Nanobody design against UPF0102 protein KJ859_02245

The starting design is a 114-residue nanobody that lays its three CDR loops and part of its framework against a helix and nearby strands of the target, UPF0102 protein KJ859_02245 from the Patescibacteria group. All structures and binding outcomes here are computed predictions, not lab measurements.

Target: MPNSKEIGEIGEEIARRYLEEKGYKILTKNFFKTANGLKIGEIDIVAQKQGVIIFFEVKTLSNGTRFAPESKINFQKQGKISKIAQIWLDENSVPQESLWQIDALAIVLDFCSRKARISHFQNI

Starting design: QVQLQESGGGLVQAGGSLRLSCAASGSSISSYYVGWYRQAPGKQREFVAISGRVQPRYAGSVKGRFTISRDNAKNTVYLQMNSLEPEDTAVYYCNVFTRSSEYWGQGTQVTVSA

The predicted pose of the binder on its target:
Amino acid sequence: MPNSKEIGEIGEEIARRYLEEKGYKILTKNFFKTANGLKIGEIDIVAQKQGVIIFFEVKTLSNGTRFAPESKINFQKQGKISKIAQIWLDENSVPQESLWQIDALAIVLDFCSRKARISHFQNI
Amino acid sequence: QVQLQESGGGLVQAGGSLRLSCAASGSSISSYYVGWYRQAPGKQREFVAISGRVQPRYAGSVKGRFTISRDNAKNTVYLQMNSLEPEDTAVYYCNVFTRSSEYWGQGTQVTVSA
Repeated sequence: MPNSKEIGEIGEEIARRYLEEKGYKILTKNFFKTANGLKIGEIDIVAQKQGVIIFFEVKTLSNGTRFAPESKINFQKQGKISKIAQIWLDENSVPQESLWQIDALAIVLDFCSRKARISHFQNI
Repeated sequence: QVQLQESGGGLVQAGGSLRLSCAASGSSISSYYVGWYRQAPGKQREFVAISGRVQPRYAGSVKGRFTISRDNAKNTVYLQMNSLEPEDTAVYYCNVFTRSSEYWGQGTQVTVSA
């Protein structure tokens, strides 16, 4: 059984493939901010579709949890994601009027069947 | 390297307005992103507003009532707070940041009475 770090890495790769299959162009993965040499925040995937830049938080659970994956989405985290997104937009010289949003992907992995269930929550 | 000092807090009745200021010293903040956070007693510090080059973003609870702005010539960040409610009572903190650095003020108390 993979550990929690490995589960997250598997989920992020599944998310990348899902988004590409849905027509998203992947721009950046694992964009993070540090302070005093420590990572203090991260956006898992930055993608673009139809001229809109989307910042993704990816949450992955293994099969066997009784809770829906979306219960892991922390809405109090929006301020941290917005801060990191502003840095990314600036570093990539995105025009002031460009549209962007924050989405979440909730992924449940079933290692026995090797299947994944993906839920996409837009504009959170 | 950057020091921040908030001011403009105080006691105000519900429906009133306050303008918070955050004076920066030590270095220019023109290349920094700016934000406001708040902490009510017994709660975690929460996001209020953030500004940068694209457009500001606000917490849902303050959208339409609060406006973040800055004056780079005065090296100062502002938060205009209108239509205040008792639930807005908190210590408000100014924040400036880059990808590799982050500075916080000491906070200013805002108290909104019914």

Numbering is sequential along each chain, not by an antibody scheme. The binder's Y33, Y37, F47 and I50 rest on the target helix, while its R53 and E102 form salt bridges with target D90 and K83, respectively. CDR3 also reaches the strand around target K33.

1. Y32A+R57S+F97Y comes out ahead in the prediction and becomes the best design so far. Binder F97 lay against target K33, K83 and I87; Y97 keeps I87, reaches A35 and I40, and hydrogen-bonds to the T34 backbone. Binder S57 only grazes target S82 and W100, which R57 engaged, and position 32 makes no lasting contact either way. Binder S100 gains a backbone bond to target N36, while R99 loses its salt bridge to target E91. The tyrosine hydroxyl plausibly helps, but no edit is isolated.

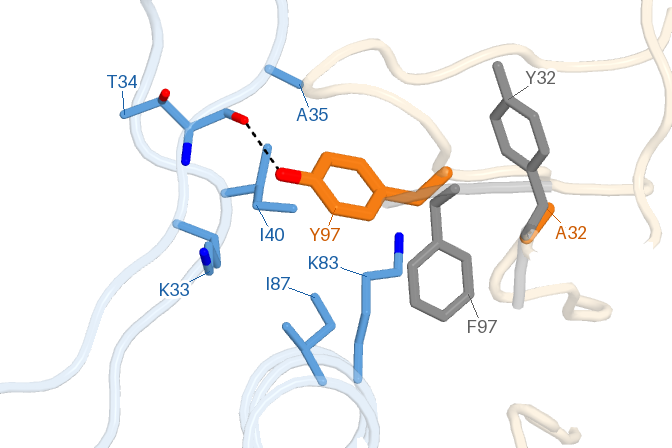
F97Y and Y32A with target T34, A35, I40 and I87, showing old side chains in gray, new ones in orange and target residues in blue. These views use one predicted model apiece and draw its polar contacts as dashes; the text goes by what most predictions agree on, which may be fewer bonds.

2. S100N is predicted to be tolerated, with no gain, and is not kept. The bond to target N36 runs backbone to backbone and survives, which probably explains why the side chain matters little.

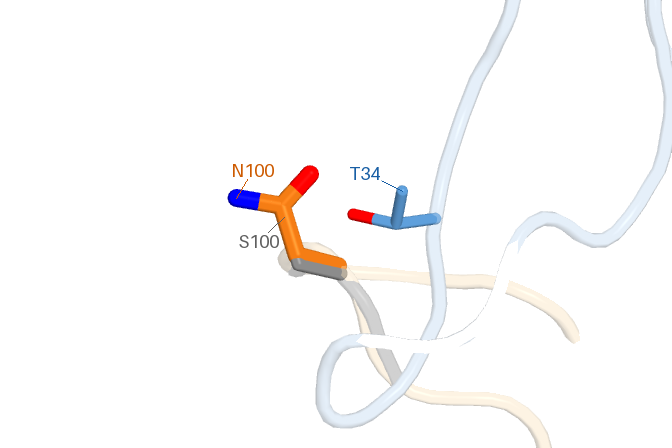
S100N beside target T34.

3. E102L is predicted to be severely damaging. Leucine cannot form the glutamate's salt bridge with target K83, and no reliable binding pose emerges, suggesting that this charge pair anchors CDR3.

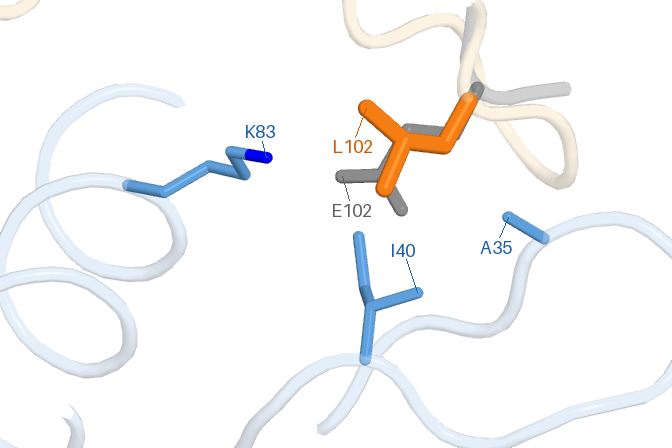
E102L overlaid on the earlier pose, with target A35, I40 and K83.

4. G52F+R53Y+S57T falls far behind in the prediction. Binder G52 had a backbone bond to target Q86, and R53 paired with target D90. The mutant has no dependable placement, so crowding at 52 and lost charge at 53 are only possible causes.

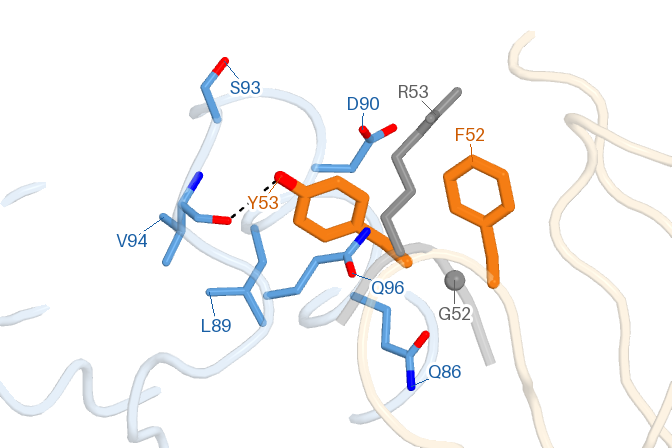
R53Y and G52F with target Q86, L89 and D90.

5. R53K comes out about level in the prediction and is set aside. Lysine still lies against target D90 but lacks the salt bridge, so that exact bond appears dispensable when a long, positive side chain remains.

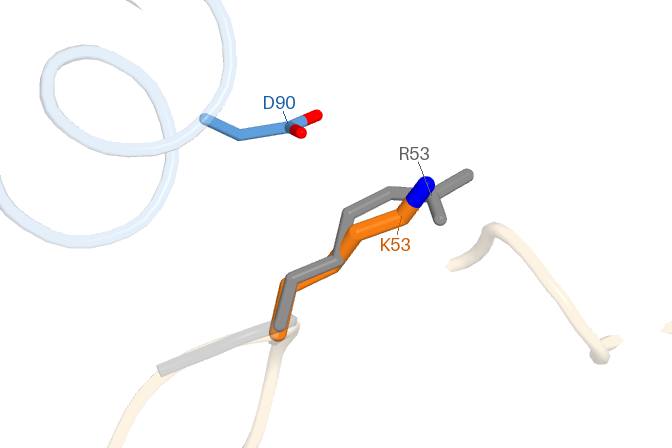
R53K beside target D90.

6. G52A+V54G+Y97R is expected to be a much weaker binder. The edits remove the binder valine that touched target L89, Q96 and W100 and the tyrosine that touched target A35, I40 and I87. The complex becomes too uncertain to apportion blame.

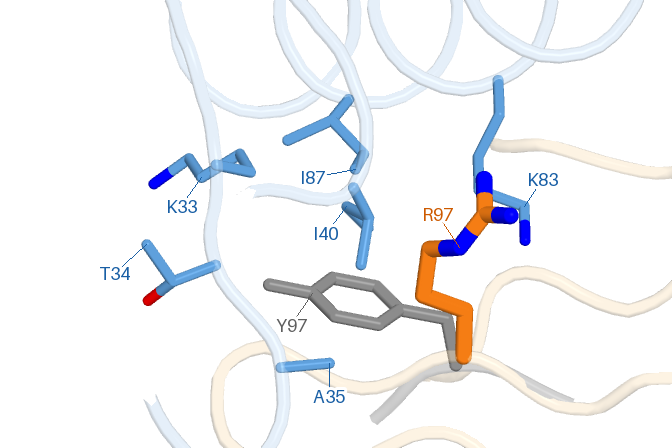
Y97R overlaid on the earlier pose, with target T34, A35, I40 and I87.

7. With R53I+V54I+Q55G, the prediction puts the mutant far behind. No convincing pose replaces the old contacts with target D90, L89 and Q86. Lost charge at 53 or a more flexible loop at 55 could each contribute.

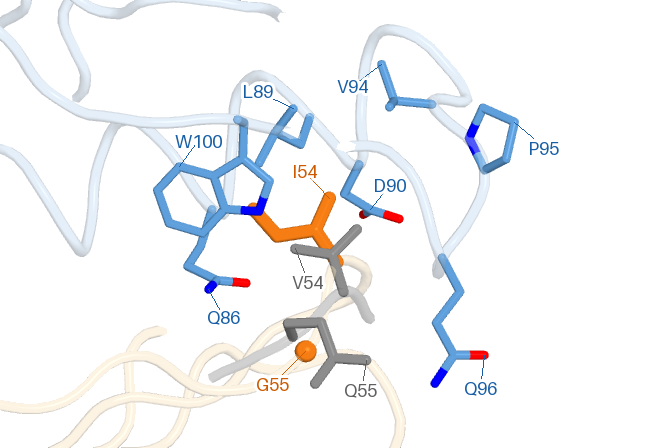
V54I and Q55G overlaid on the earlier pose, with target Q86, L89 and W100.

8. V54S is predicted to be tolerated but is not carried forward. Serine trades valine's packing against target L89, Q96 and W100 for a hydrogen bond to W100, and binder G52 loses its bond to target Q86. The gains and losses seem to cancel.

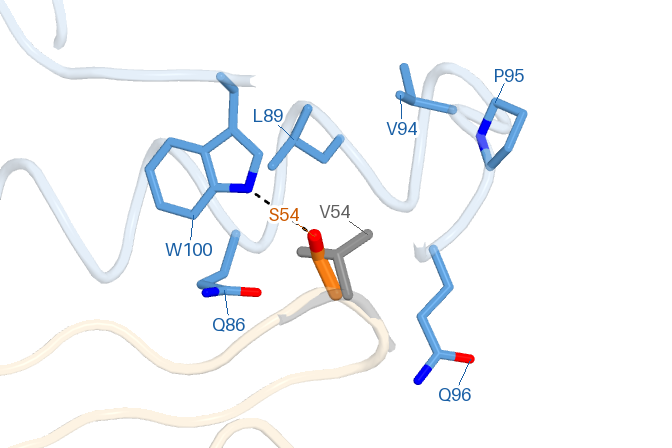
V54S with target L89, Q96 and W100.

9. R53I alone is predicted to be highly damaging, enough to account for the result of mutant 7. The binder, formerly paired with target D90 here, can no longer be placed reliably. Since lysine is tolerated, this acidic spot seems to prefer a flexible, positive side chain to a branched hydrophobic one.

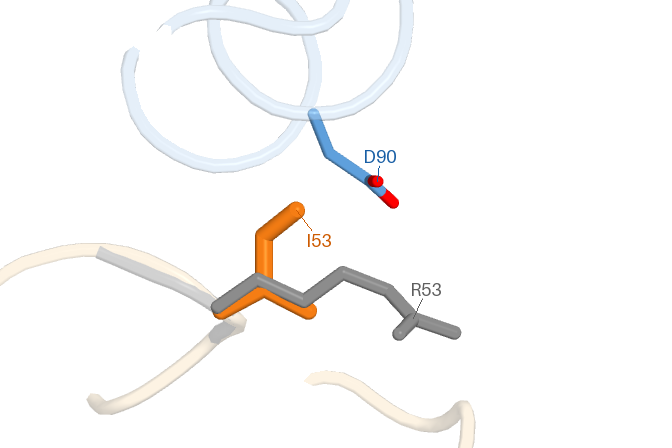
R53I beside target D90.

10. Q55L is expected to be a weaker binder. Its backbone bond to target Q86 is unchanged, so the contacts do not explain the loss.

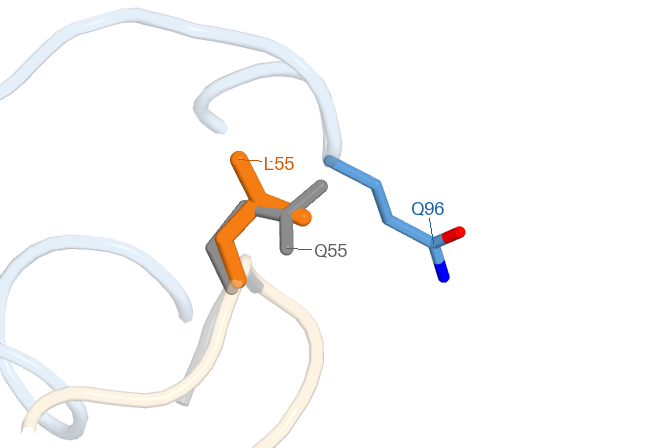
Q55L beside target Q96.

11. Y33L+I50L+S57M comes out behind in the prediction. Binder L33 gives up the tyrosine's hydrogen bond to target D90 and touches K83 instead. Binder L50 adds contact with target Q86, and binder M57 settles against target S82 and W100. The extra packing brings no net benefit, and the responsible edit is unclear.

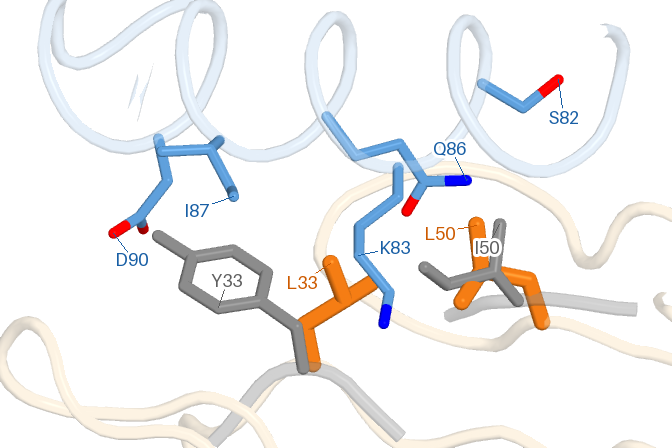
Y33L and I50L with target S82, K83, Q86, I87 and D90.

12. R53K+V54A+Q55R is predicted to be advantageous, and these edits join those of mutant 1 in the best design so far. Binder K53 retains the salt bridge to target D90. Binder A54 still touches target L89 and W100 and adds a backbone bond to Q86. Binder R55 keeps its own backbone bond to target Q86, and now lies against target W100 and hydrogen-bonds to its backbone. Arginine's flat, charged end suits an aromatic neighbor, making it a plausible but unproven source of the gain.

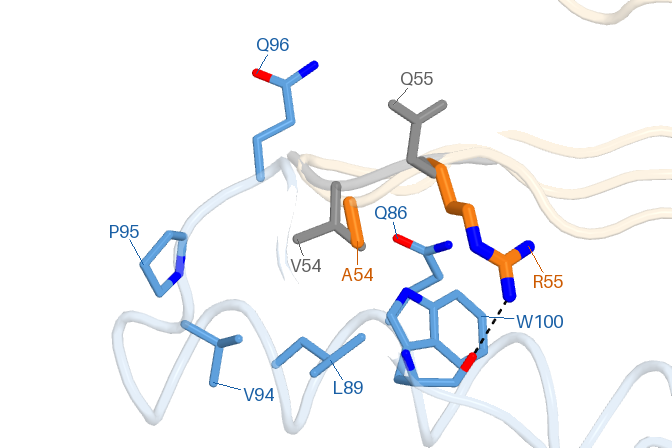
V54A and Q55R with target Q86, L89 and W100.

13. Y97R on its own lands far behind in the prediction. The tyrosine had bonded to the target T34 backbone amid A35, I40, K83 and I87; with arginine, no trustworthy pose remains. A positive charge probably fits poorly in a largely nonpolar patch beside a lysine, which could also explain mutant 6.

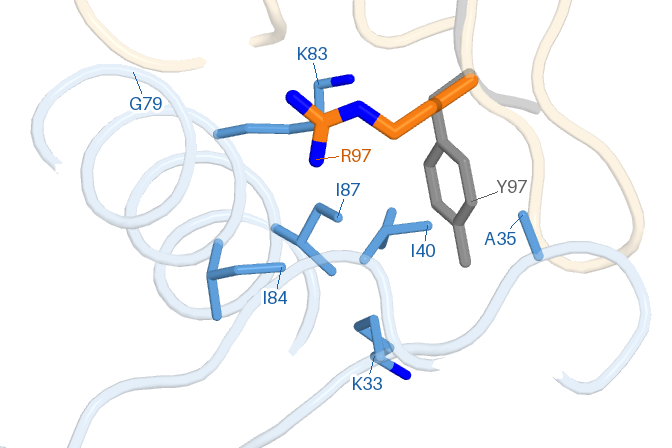
Y97R overlaid on the earlier pose, with target A35, I40, K83 and I87.

14. A54W is expected to give a weaker binder. Tryptophan extends the contact to target D90 and Q96, but binder positions 54 and 55 both lose their backbone bonds to target Q86, and binder I50 leaves target S82. The bulk likely pushes CDR2 out of position.

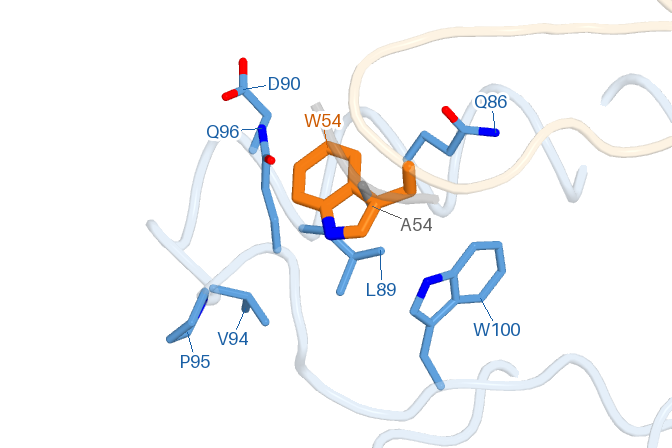
A54W with target Q86, L89, D90, Q96 and W100.

15. Y33V moves ahead in the prediction and is added to the best design so far. Valine keeps the packing against target Q86 and I87 but gives up D90. Binder Y37 gains a hydrogen bond to target K83, binder I50 reaches target Q86, and binder K53 exchanges its salt bridge with target D90 for a backbone hydrogen bond. The smaller side chain may let its neighbors sit better on the helix.

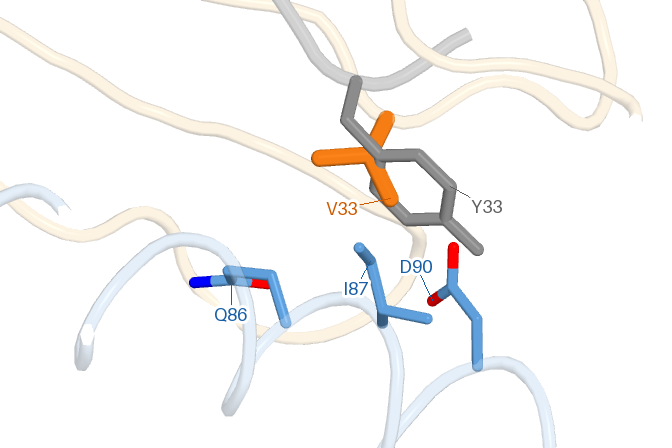
Y33V with target Q86, I87 and D90.

16. R55T+P56A+S57D is predicted to be very damaging. It replaces the binder arginine that held target W100, the serine bonded to target Q86, and a proline that may stiffen the loop. The resulting pose is too uncertain to separate these effects.

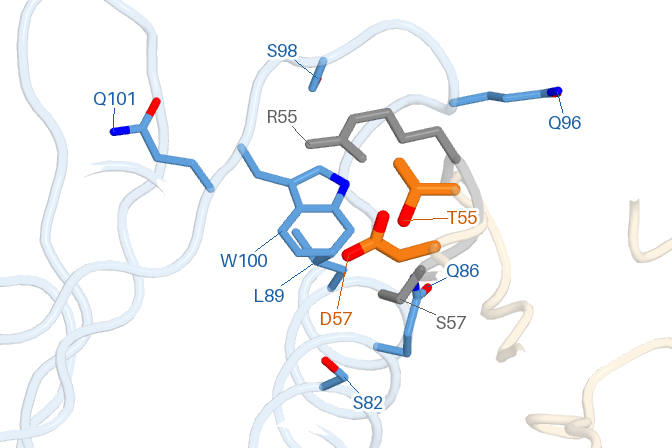
R55T and S57D overlaid on the earlier pose, with target S82, Q86 and W100.

17. For I50V+K53W+N95R, a much weaker binder is expected. Binder I50 had rested on the helix, K53 on target D90, and N95 had hydrogen-bonded to target K83; the mutant finds no clear placement. Removing a positive charge near the aspartate and adding one near the lysine could both hurt.

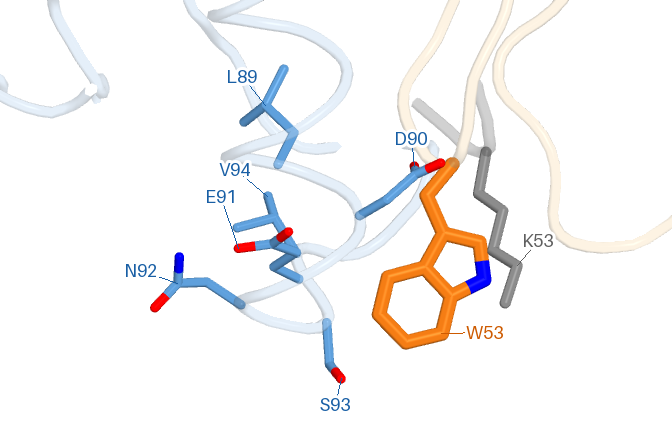
K53W overlaid on the earlier pose, with target L89, D90 and E91.

18. R55S+P56N+S57N comes out far behind in the prediction. Binder S55 hydrogen-bonds to target Q86 and W100, and binder N57 to target S82, but the arginine's packing on W100 is gone and binder F47 loses target Q78. As in mutant 16, losing the arginine, the proline or the serine may be responsible.

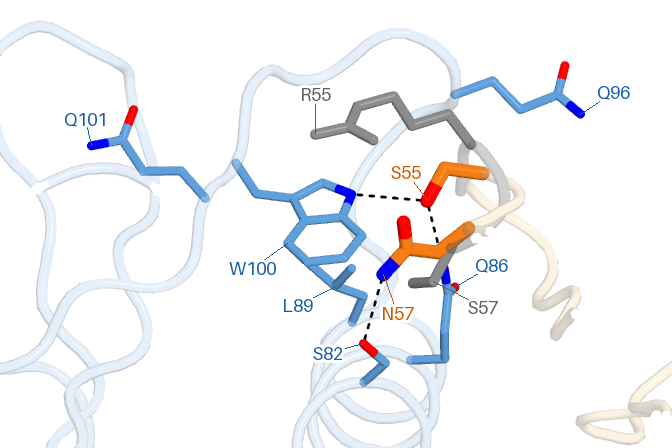
R55S and S57N with target S82, Q86 and W100.

The best design overall is mutant 15, which carries Y32A+Y33V+R53K+V54A+Q55R+R57S+F97Y. It comes out far ahead of the start in the prediction, with a confidently modelled interface.

Final design: QVQLQESGGGLVQAGGSLRLSCAASGSSISSAVVGWYRQAPGKQREFVAISGKARPSYAGSVKGRFTISRDNAKNTVYLQMNSLEPEDTAVYYCNVYTRSSEYWGQGTQVTVSA

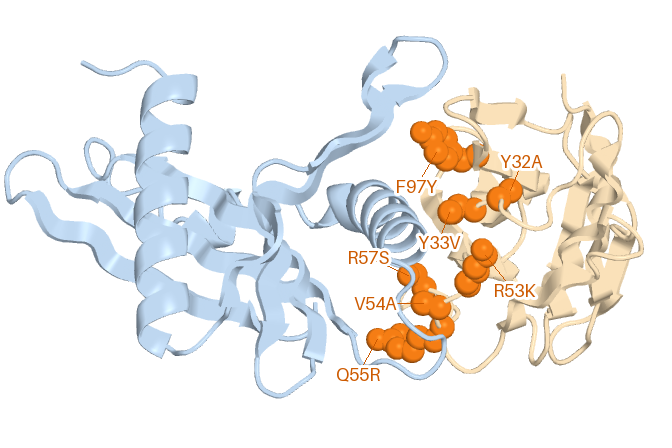
The final complex, with the target in pale blue, the binder in pale orange and side chains that differ from the start as orange spheres.

Against this target, the predictions favor a binder that matches the charges on the helix and fills the nonpolar patch beside it. The clearest preferences are glutamate at binder 102 for target K83, lysine or arginine at 53 for target D90, and tyrosine at 97 among target A35, I40 and I87. They also favor a compact valine at 33, a small residue at 54, and a CDR2 backbone that stays bonded to target Q86. Arginine at 55 against target W100, followed by proline and serine, is supported only by combined edits. The predictions argue against isoleucine at 53, tryptophan at 54, leucine at 55 or 102, and arginine at 97.